The binder described here covered a helix and its neighboring loops on an endonuclease from Bdellovibrio. The surface had a hydrophobic middle, with lysines at one end, arginines along the helix and an aspartate in the loop beyond it.

Target sequence: MIKYYQLKCCHLLGQRVKTPFAEVDLLFKTPRQTLLMVEVKTTNLSDFQPFRITKKQKARLVRAMLFLAARWDVLVEIHWAFVTKDGEITVFEDISD

Starting minibinder, 63 residues long: PRHYEFGGVTLDVYQDPDDPNAFELVRRRTGRRAYRFNVTMDEAELRAVIADLAPAIEAEGLQ

Every structure and binding outcome below was predicted by computation, and none was measured.

The binder's fourth strand ran along the target's Val62, Met65, Leu66 and Leu75, while its first helix faced the target's Phe21, Arg63 and Phe67. Each variant was made from the best design available at that point, called the parent sequence, and compared with it.

## Arginine at 35

If arginine stood in place of Tyr35, on the binder's fourth strand, binding would probably be compromised. The tyrosine had hydrogen-bonded to the backbone of the target's Asp73 and rested against Asp73, Val74 and Leu75. The variant could not be placed reliably on the target, so the value of that flat ring could only be inferred.

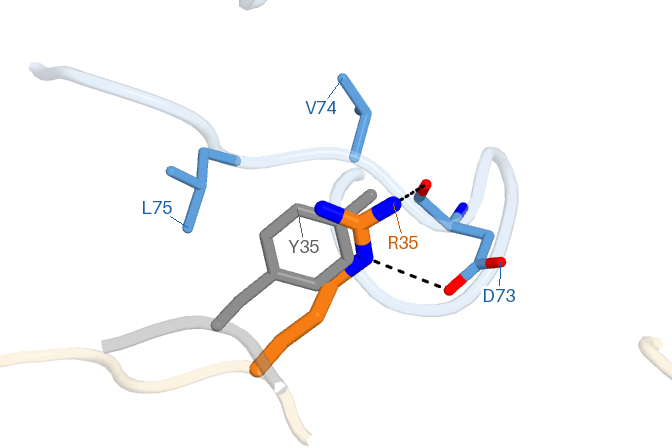
Arginine (orange) in place of Tyr35 (gray), with the target's Asp73, Val74 and Leu75 (blue). Here and below, any dashes link polar atoms that lie close in one sampled model; only those that persist from model to model count as bonds in the text.

## Valine at 37, glutamine at 45

Valine in place of Phe37, together with glutamine in place of Glu45, reduced predicted binding. From the fourth strand, Phe37 had covered the target's Met65, Leu66, Ala69 and Leu75, whereas Glu45, on the helix, only grazed its Ala59. Valine may have been too short for that patch, but no dependable complex emerged, and neither substitution was tested alone.

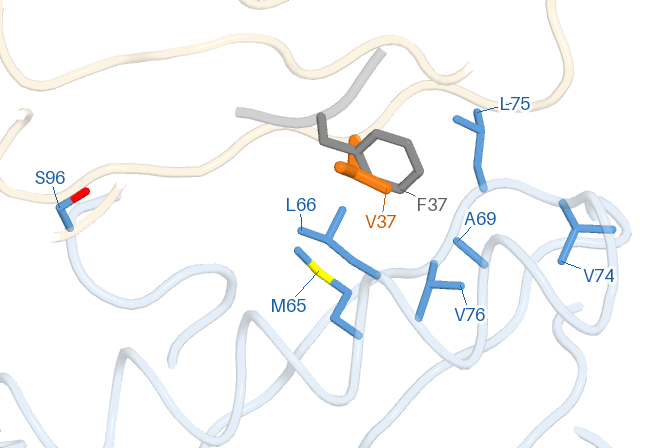
Valine in place of Phe37, near the target's Met65, Leu66, Ala69 and Leu75.

## Histidine at 37, isoleucine at 53

Next came histidine in place of Phe37 and isoleucine in place of Leu53: predicted binding improved greatly. His37 stayed against the target's Met65 and Leu66. On the helix, Ile53 kept the target's Leu66 and traded Phe67 for Phe21 and Arg63. The binder's Arg27 also gained a hydrogen bond to the backbone of the target's Val74.

The binder may have settled into a better overall fit, though this variant could not separate the two substitutions. Both entered the parent sequence.

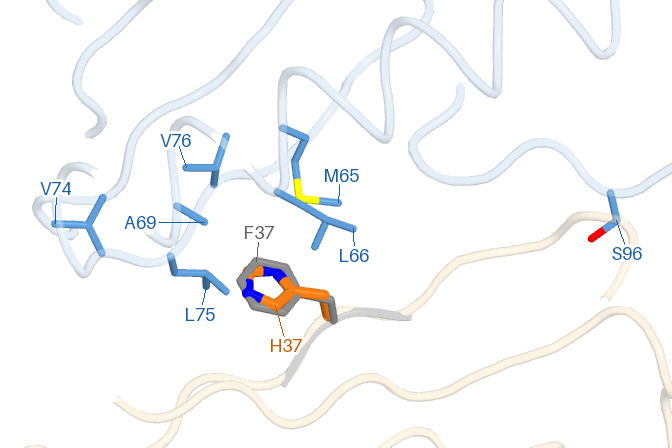
Histidine in place of Phe37, near the target's Met65, Leu66, Ala69 and Leu75.

## Leucine at 60

Consider leucine in place of Glu60, late in the binder's helix. It raised the predicted affinity and was carried forward. Glutamate had lain against the target's Phe67 and Arg71, forming a salt bridge with the latter. Leucine gave up the bridge but kept both neighbors, suggesting that an aromatic ring and an arginine's hydrocarbon stem were better served by a nonpolar partner.

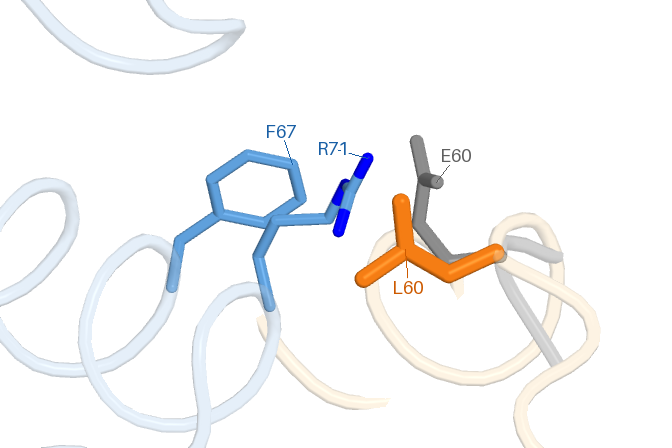
Leucine in place of Glu60, beside the target's Phe67 and Arg71.

## Alanine at 32, asparagine at 37

With alanine in place of Arg32 and asparagine in place of His37, binding would probably be about the same. The binder's loop residue 32 and its Arg27 both lost salt bridges to the target's Asp73. Asn37 kept the target's Met65, let go of Leu66 and Leu75, and hydrogen-bonded to the backbone of Val76. Gains may have offset losses, and the parent sequence stayed as it was.

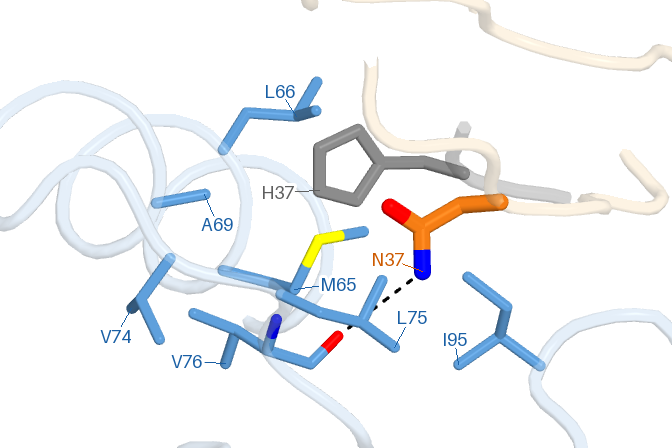
Asparagine in place of His37, with the target's Met65, Leu66, Leu75 and Val76.

## Glutamine at 1

Glutamine in place of Pro1 did not appreciably alter predicted binding and was not kept. Neither residue made a lasting contact with the target from the binder's amino terminus, so there was little to gain or lose.

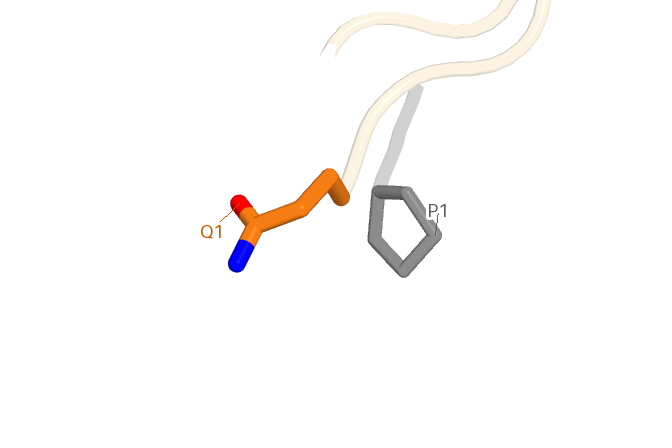
Glutamine in place of Pro1, with no target residue near enough to draw.

## Tyrosine at 41

For tyrosine in place of Met41, the prediction was much worse binding. Methionine, in the loop between the binder's fourth strand and helix, had leaned on the target's Val62, which tyrosine hardly reached. A flexible chain could plausibly follow this surface where a rigid ring could not.

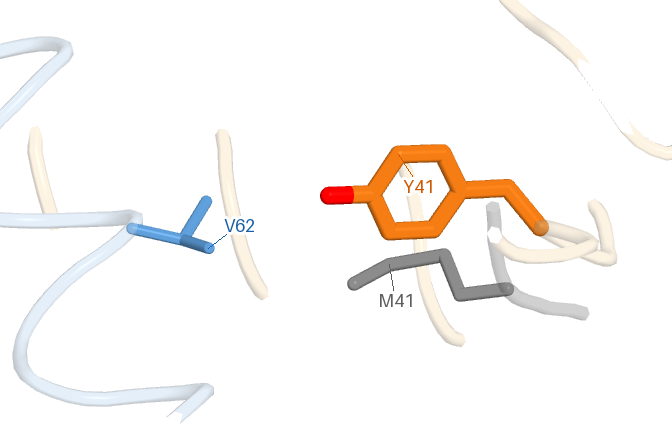
Tyrosine in place of Met41 near the target's Val62, with the old binder laid onto the new pose.

## Glutamate at 49

Take glutamate in place of Val49, on the binder's helix. The predicted affinity fell far below that of the parent sequence. Valine had touched the target's Arg63, and glutamate reached Ala59 and Val62 as well, but formed no salt bridge with the arginine. The binder's Asp42 also lost its bridge to the target's Lys55. Crowding a charge against nonpolar residues probably cost more than the added contact repaid.

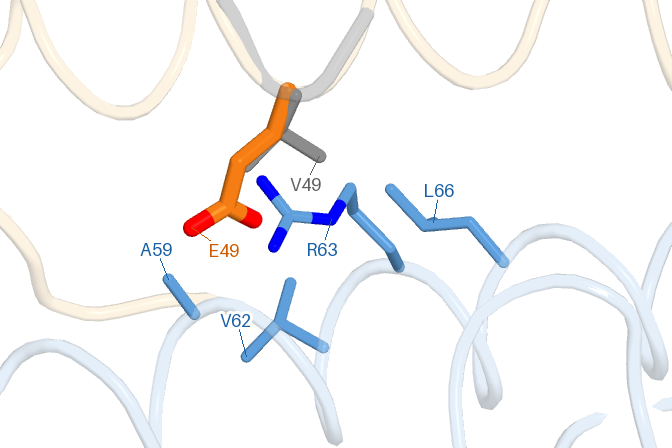
Glutamate in place of Val49, among the target's Ala59, Val62, Arg63 and Leu66.

## Glutamate at 42

If glutamate were put in place of Asp42, binding would probably be little changed. From the loop before the binder's helix, either acid formed a salt bridge with the target's Lys55, whose flexibility presumably absorbed the difference in length. Aspartate was retained.

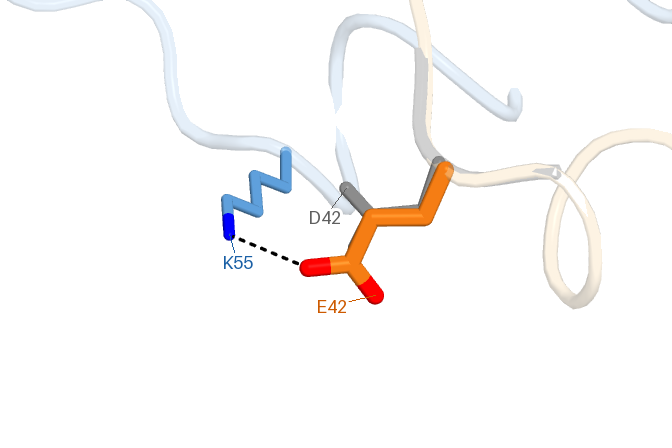
Glutamate in place of Asp42, beside the target's Lys55.

## Leucine at 53

Leucine in place of Ile53, a return to the starting residue, left predicted binding about level. It held on to the target's Leu66 and exchanged Phe21 and Arg63 for Phe67. Either isomer appeared to serve, hinting that His37 mattered more in the earlier paired gain, although Leu60 had since been added. The parent sequence kept isoleucine.

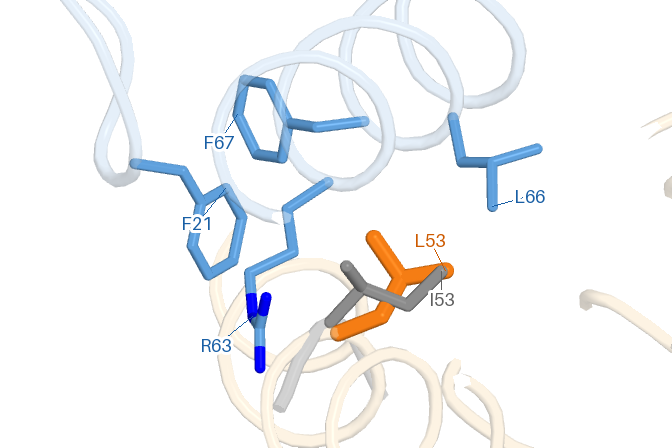
Leucine in place of Ile53, with the target's Phe21, Arg63, Leu66 and Phe67.

## Phenylalanine at 36, tryptophan at 52

Here the substitutions were phenylalanine in place of Arg36 and tryptophan in place of Asp52: predicted binding worsened sharply. Arg36, on the fourth strand, had only brushed the target's Leu75, while Asp52, on the helix, had formed a salt bridge with its Arg63. Replacing that acid with a bulky ring was a plausible cause, but the variant gave no trustworthy complex and the two effects could not be separated.

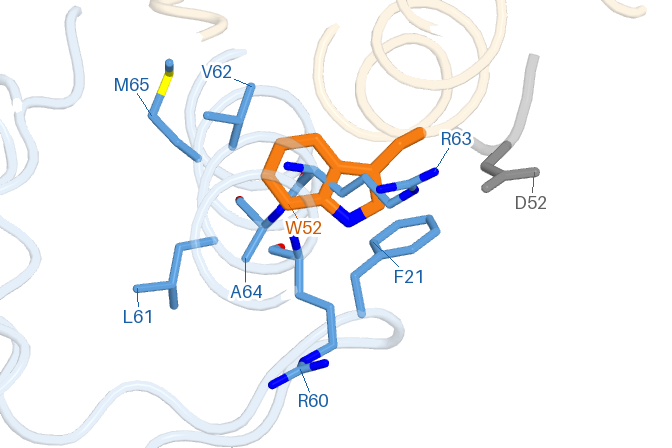
Tryptophan in place of Asp52 near the target's Phe21 and Arg63, with the variant laid onto the earlier design's pose.

## Leucines at 39 and 52

Consider leucine in place of both Val39 and Asp52. Relative to the parent sequence, the computed affinity was lowered. On the fourth strand, Leu39 met the target's Val62 as valine had. Leu52 still touched the target's Arg63 but could not pair with its charge, and the binder's Glu45 lost its own bridge to that arginine. Leaving the arginine without acidic partners may explain the decline, though Leu39 could have contributed.

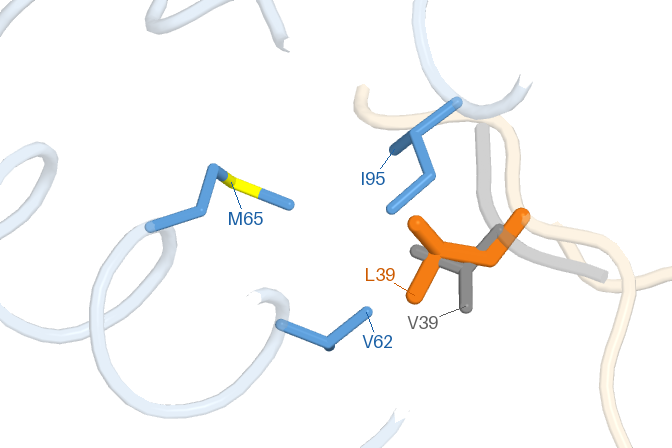
Leucine in place of Val39, with the target's Val62, Met65 and Ile95.

## Glutamine at 49, tryptophan at 52

Were glutamine put in place of Val49 and tryptophan in place of Asp52, binding would probably be severely compromised. Gln49 hydrogen-bonded to the target's Arg63, and Trp52 lay against its Phe21 and Arg63. However, salt bridges disappeared from the binder's positions 42, 45 and 52. The new contacts seemed a poor exchange for that charge pairing, with neither substitution's share resolved.

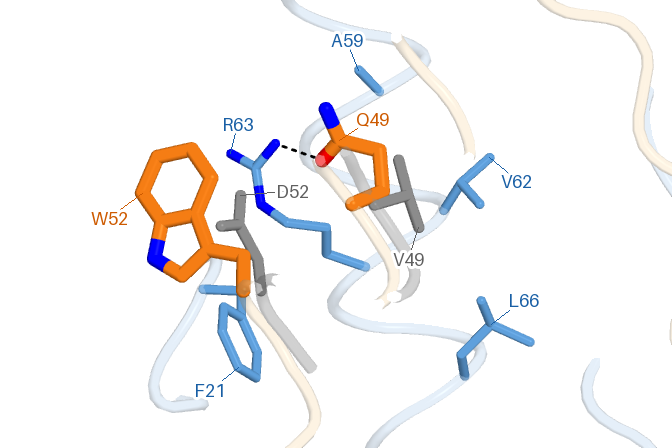
Glutamine in place of Val49 and tryptophan in place of Asp52, with the target's Phe21, Val62 and Arg63.

## Tryptophan at 32

Tryptophan in place of Arg32 greatly reduced predicted binding. The loop's salt bridge to the target's Asp73 vanished, tryptophan found no stable partner, and the binder shifted on the target. Alanine had been tolerated here alongside Asn37, so the ring's bulk was a likelier explanation than the missing charge alone.

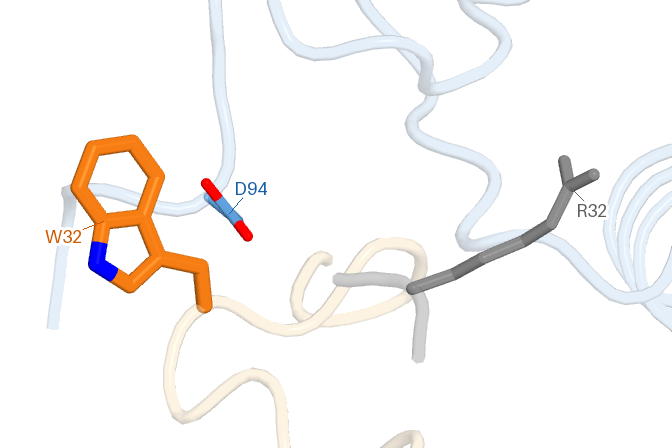
Tryptophan in place of Arg32 with the target's Asp94, the old binder laid onto the new pose.

## Isoleucine at 27

With isoleucine in place of Arg27, on the third strand, predicted binding held. Arginine had formed a salt bridge with the target's Asp73 and hydrogen bonds to the backbone of Ala69 and Val74; isoleucine touched Leu66 instead. New hydrogen bonds from the binder's Tyr35 and His37, to the target's Asp73 and Val76 respectively, may have compensated. Arginine remained in the parent sequence.

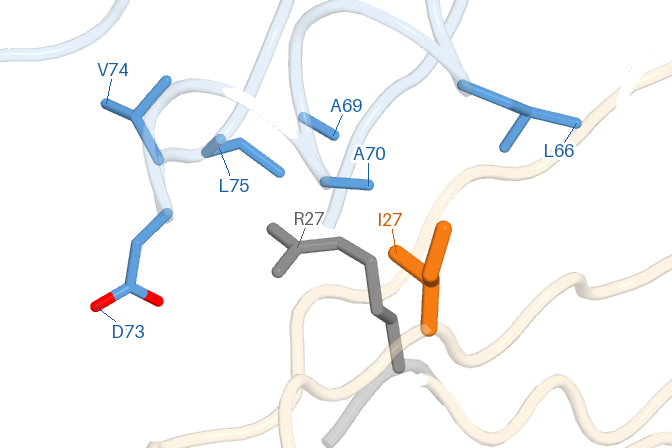
Isoleucine in place of Arg27, with the target's Leu66, Ala69, Asp73 and Val74.

## Alanine at 53

Take alanine in place of Ile53. The expected affinity dropped steeply. Alanine still touched the target's Phe21 and Leu66 but no longer Arg63, and the binder's Leu25 and His37 both lost contact with that same leucine. Since isoleucine and leucine had performed alike, a sizeable aliphatic side chain here seemed to support the surrounding hydrophobic cluster.

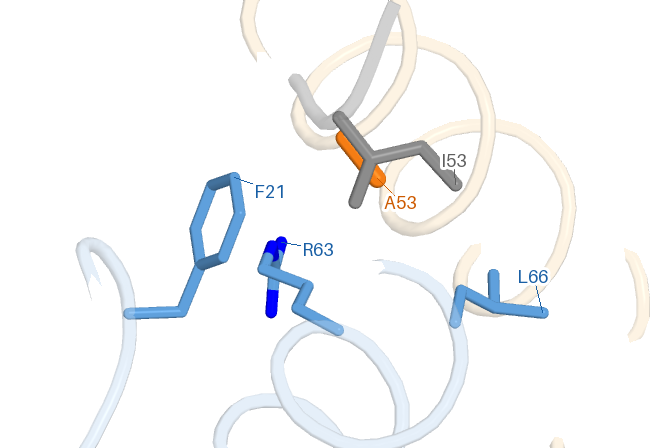
Alanine in place of Ile53, with the target's Phe21, Arg63 and Leu66.

## Arginine at 35, leucine at 53

If arginine stood in place of Tyr35 and leucine in place of Ile53, binding would probably suffer. Arg35 kept the hydrogen bond to the backbone of the target's Asp73 and added a salt bridge to that residue, but lost Val74. Leu53 again met the target's Leu66 and Phe67. Leucine alone had been neutral and arginine alone unfavorable, suggesting that a new charge pair did not make up for the tyrosine ring.

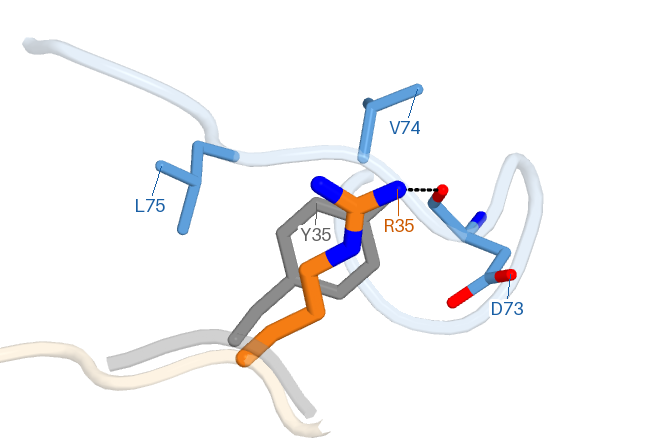
Arginine in place of Tyr35, beside the target's Asp73, Val74 and Leu75.

## Tryptophan at 49

Tryptophan in place of Val49 sharply reduced modelled binding. Valine had sat against the target's Arg63, where the binder's helix met the target's. No reliable arrangement was found for the variant, perhaps because so large a ring had no room between the helices.

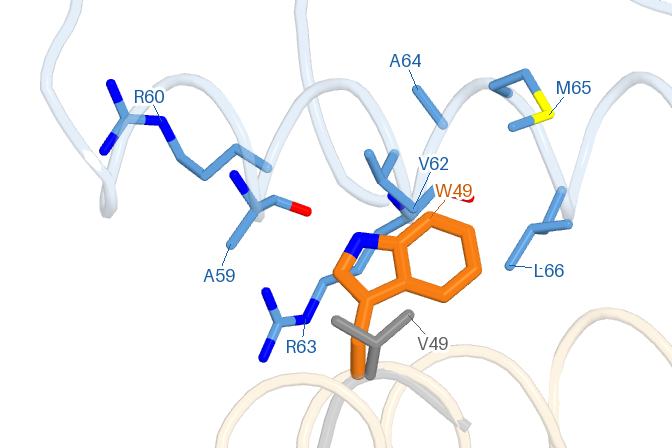
Tryptophan in place of Val49 near the target's Ala59, Val62, Arg63 and Leu66, with the variant laid onto the earlier design's pose.

## Aspartate at 53

For aspartate in place of Ile53, the prediction was far weaker binding. Isoleucine had nestled among the target's Phe21, Arg63 and Leu66, whereas the variant's position on the target was uncertain. Even with an arginine nearby, burying a short, charged side chain in this largely hydrophobic spot was probably costly.

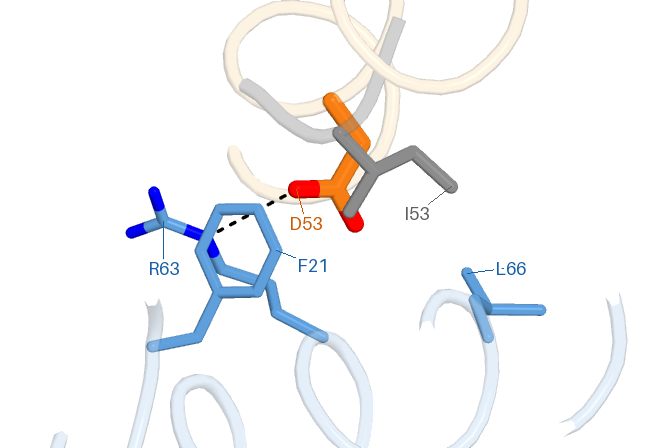
Aspartate in place of Ile53, with the target's Phe21, Arg63 and Leu66.

## What the predictions favored

The best design carried histidine in place of Phe37, isoleucine in place of Leu53 and leucine in place of Glu60. Its interface was modelled with confidence, and its predicted binding was far better than that of the starting binder.

Final sequence: PRHYEFGGVTLDVYQDPDDPNAFELVRRRTGRRAYRHNVTMDEAELRAVIADIAPAIEALGLQ

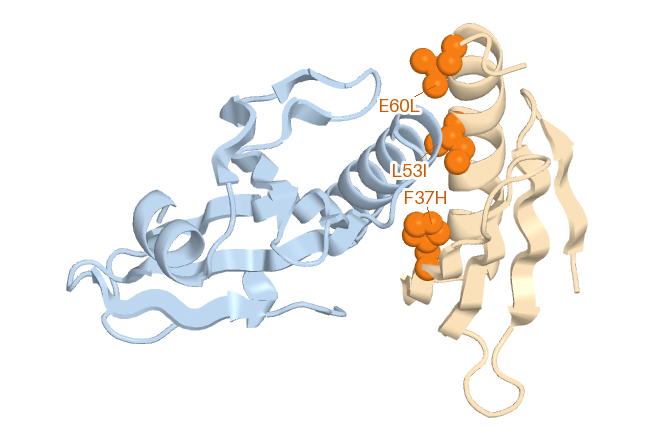
The final complex, with the target pale blue, the binder pale orange and the side chains that differ from the start as orange spheres.

Along the binder's helix, the predictions favored aliphatic side chains sized to their sites: compact valine at 49, isoleucine or leucine at 53 over the target's Leu66, and leucine at 60 against its Phe67 and Arg71. On the fourth strand and the following loop, they favored tyrosine at 35, histidine at 37 (with asparagine tolerated in one pairing) and flexible methionine at 41.

Around that core, either acid at 42 suited the target's Lys55. The binder's Glu45 and Asp52 looked worth keeping opposite the target's Arg63, though neither was changed alone. The binder's arginines at 27 and 32 paired with the target's Asp73, but those bridges appeared dispensable when other contacts formed.

The predictions argued against bulky rings at 32, 41 and 49, acids at 49 and 53, alanine at 53 and arginine at 35. On this surface, a side chain's fit seemed to matter more than how much of the target it could reach.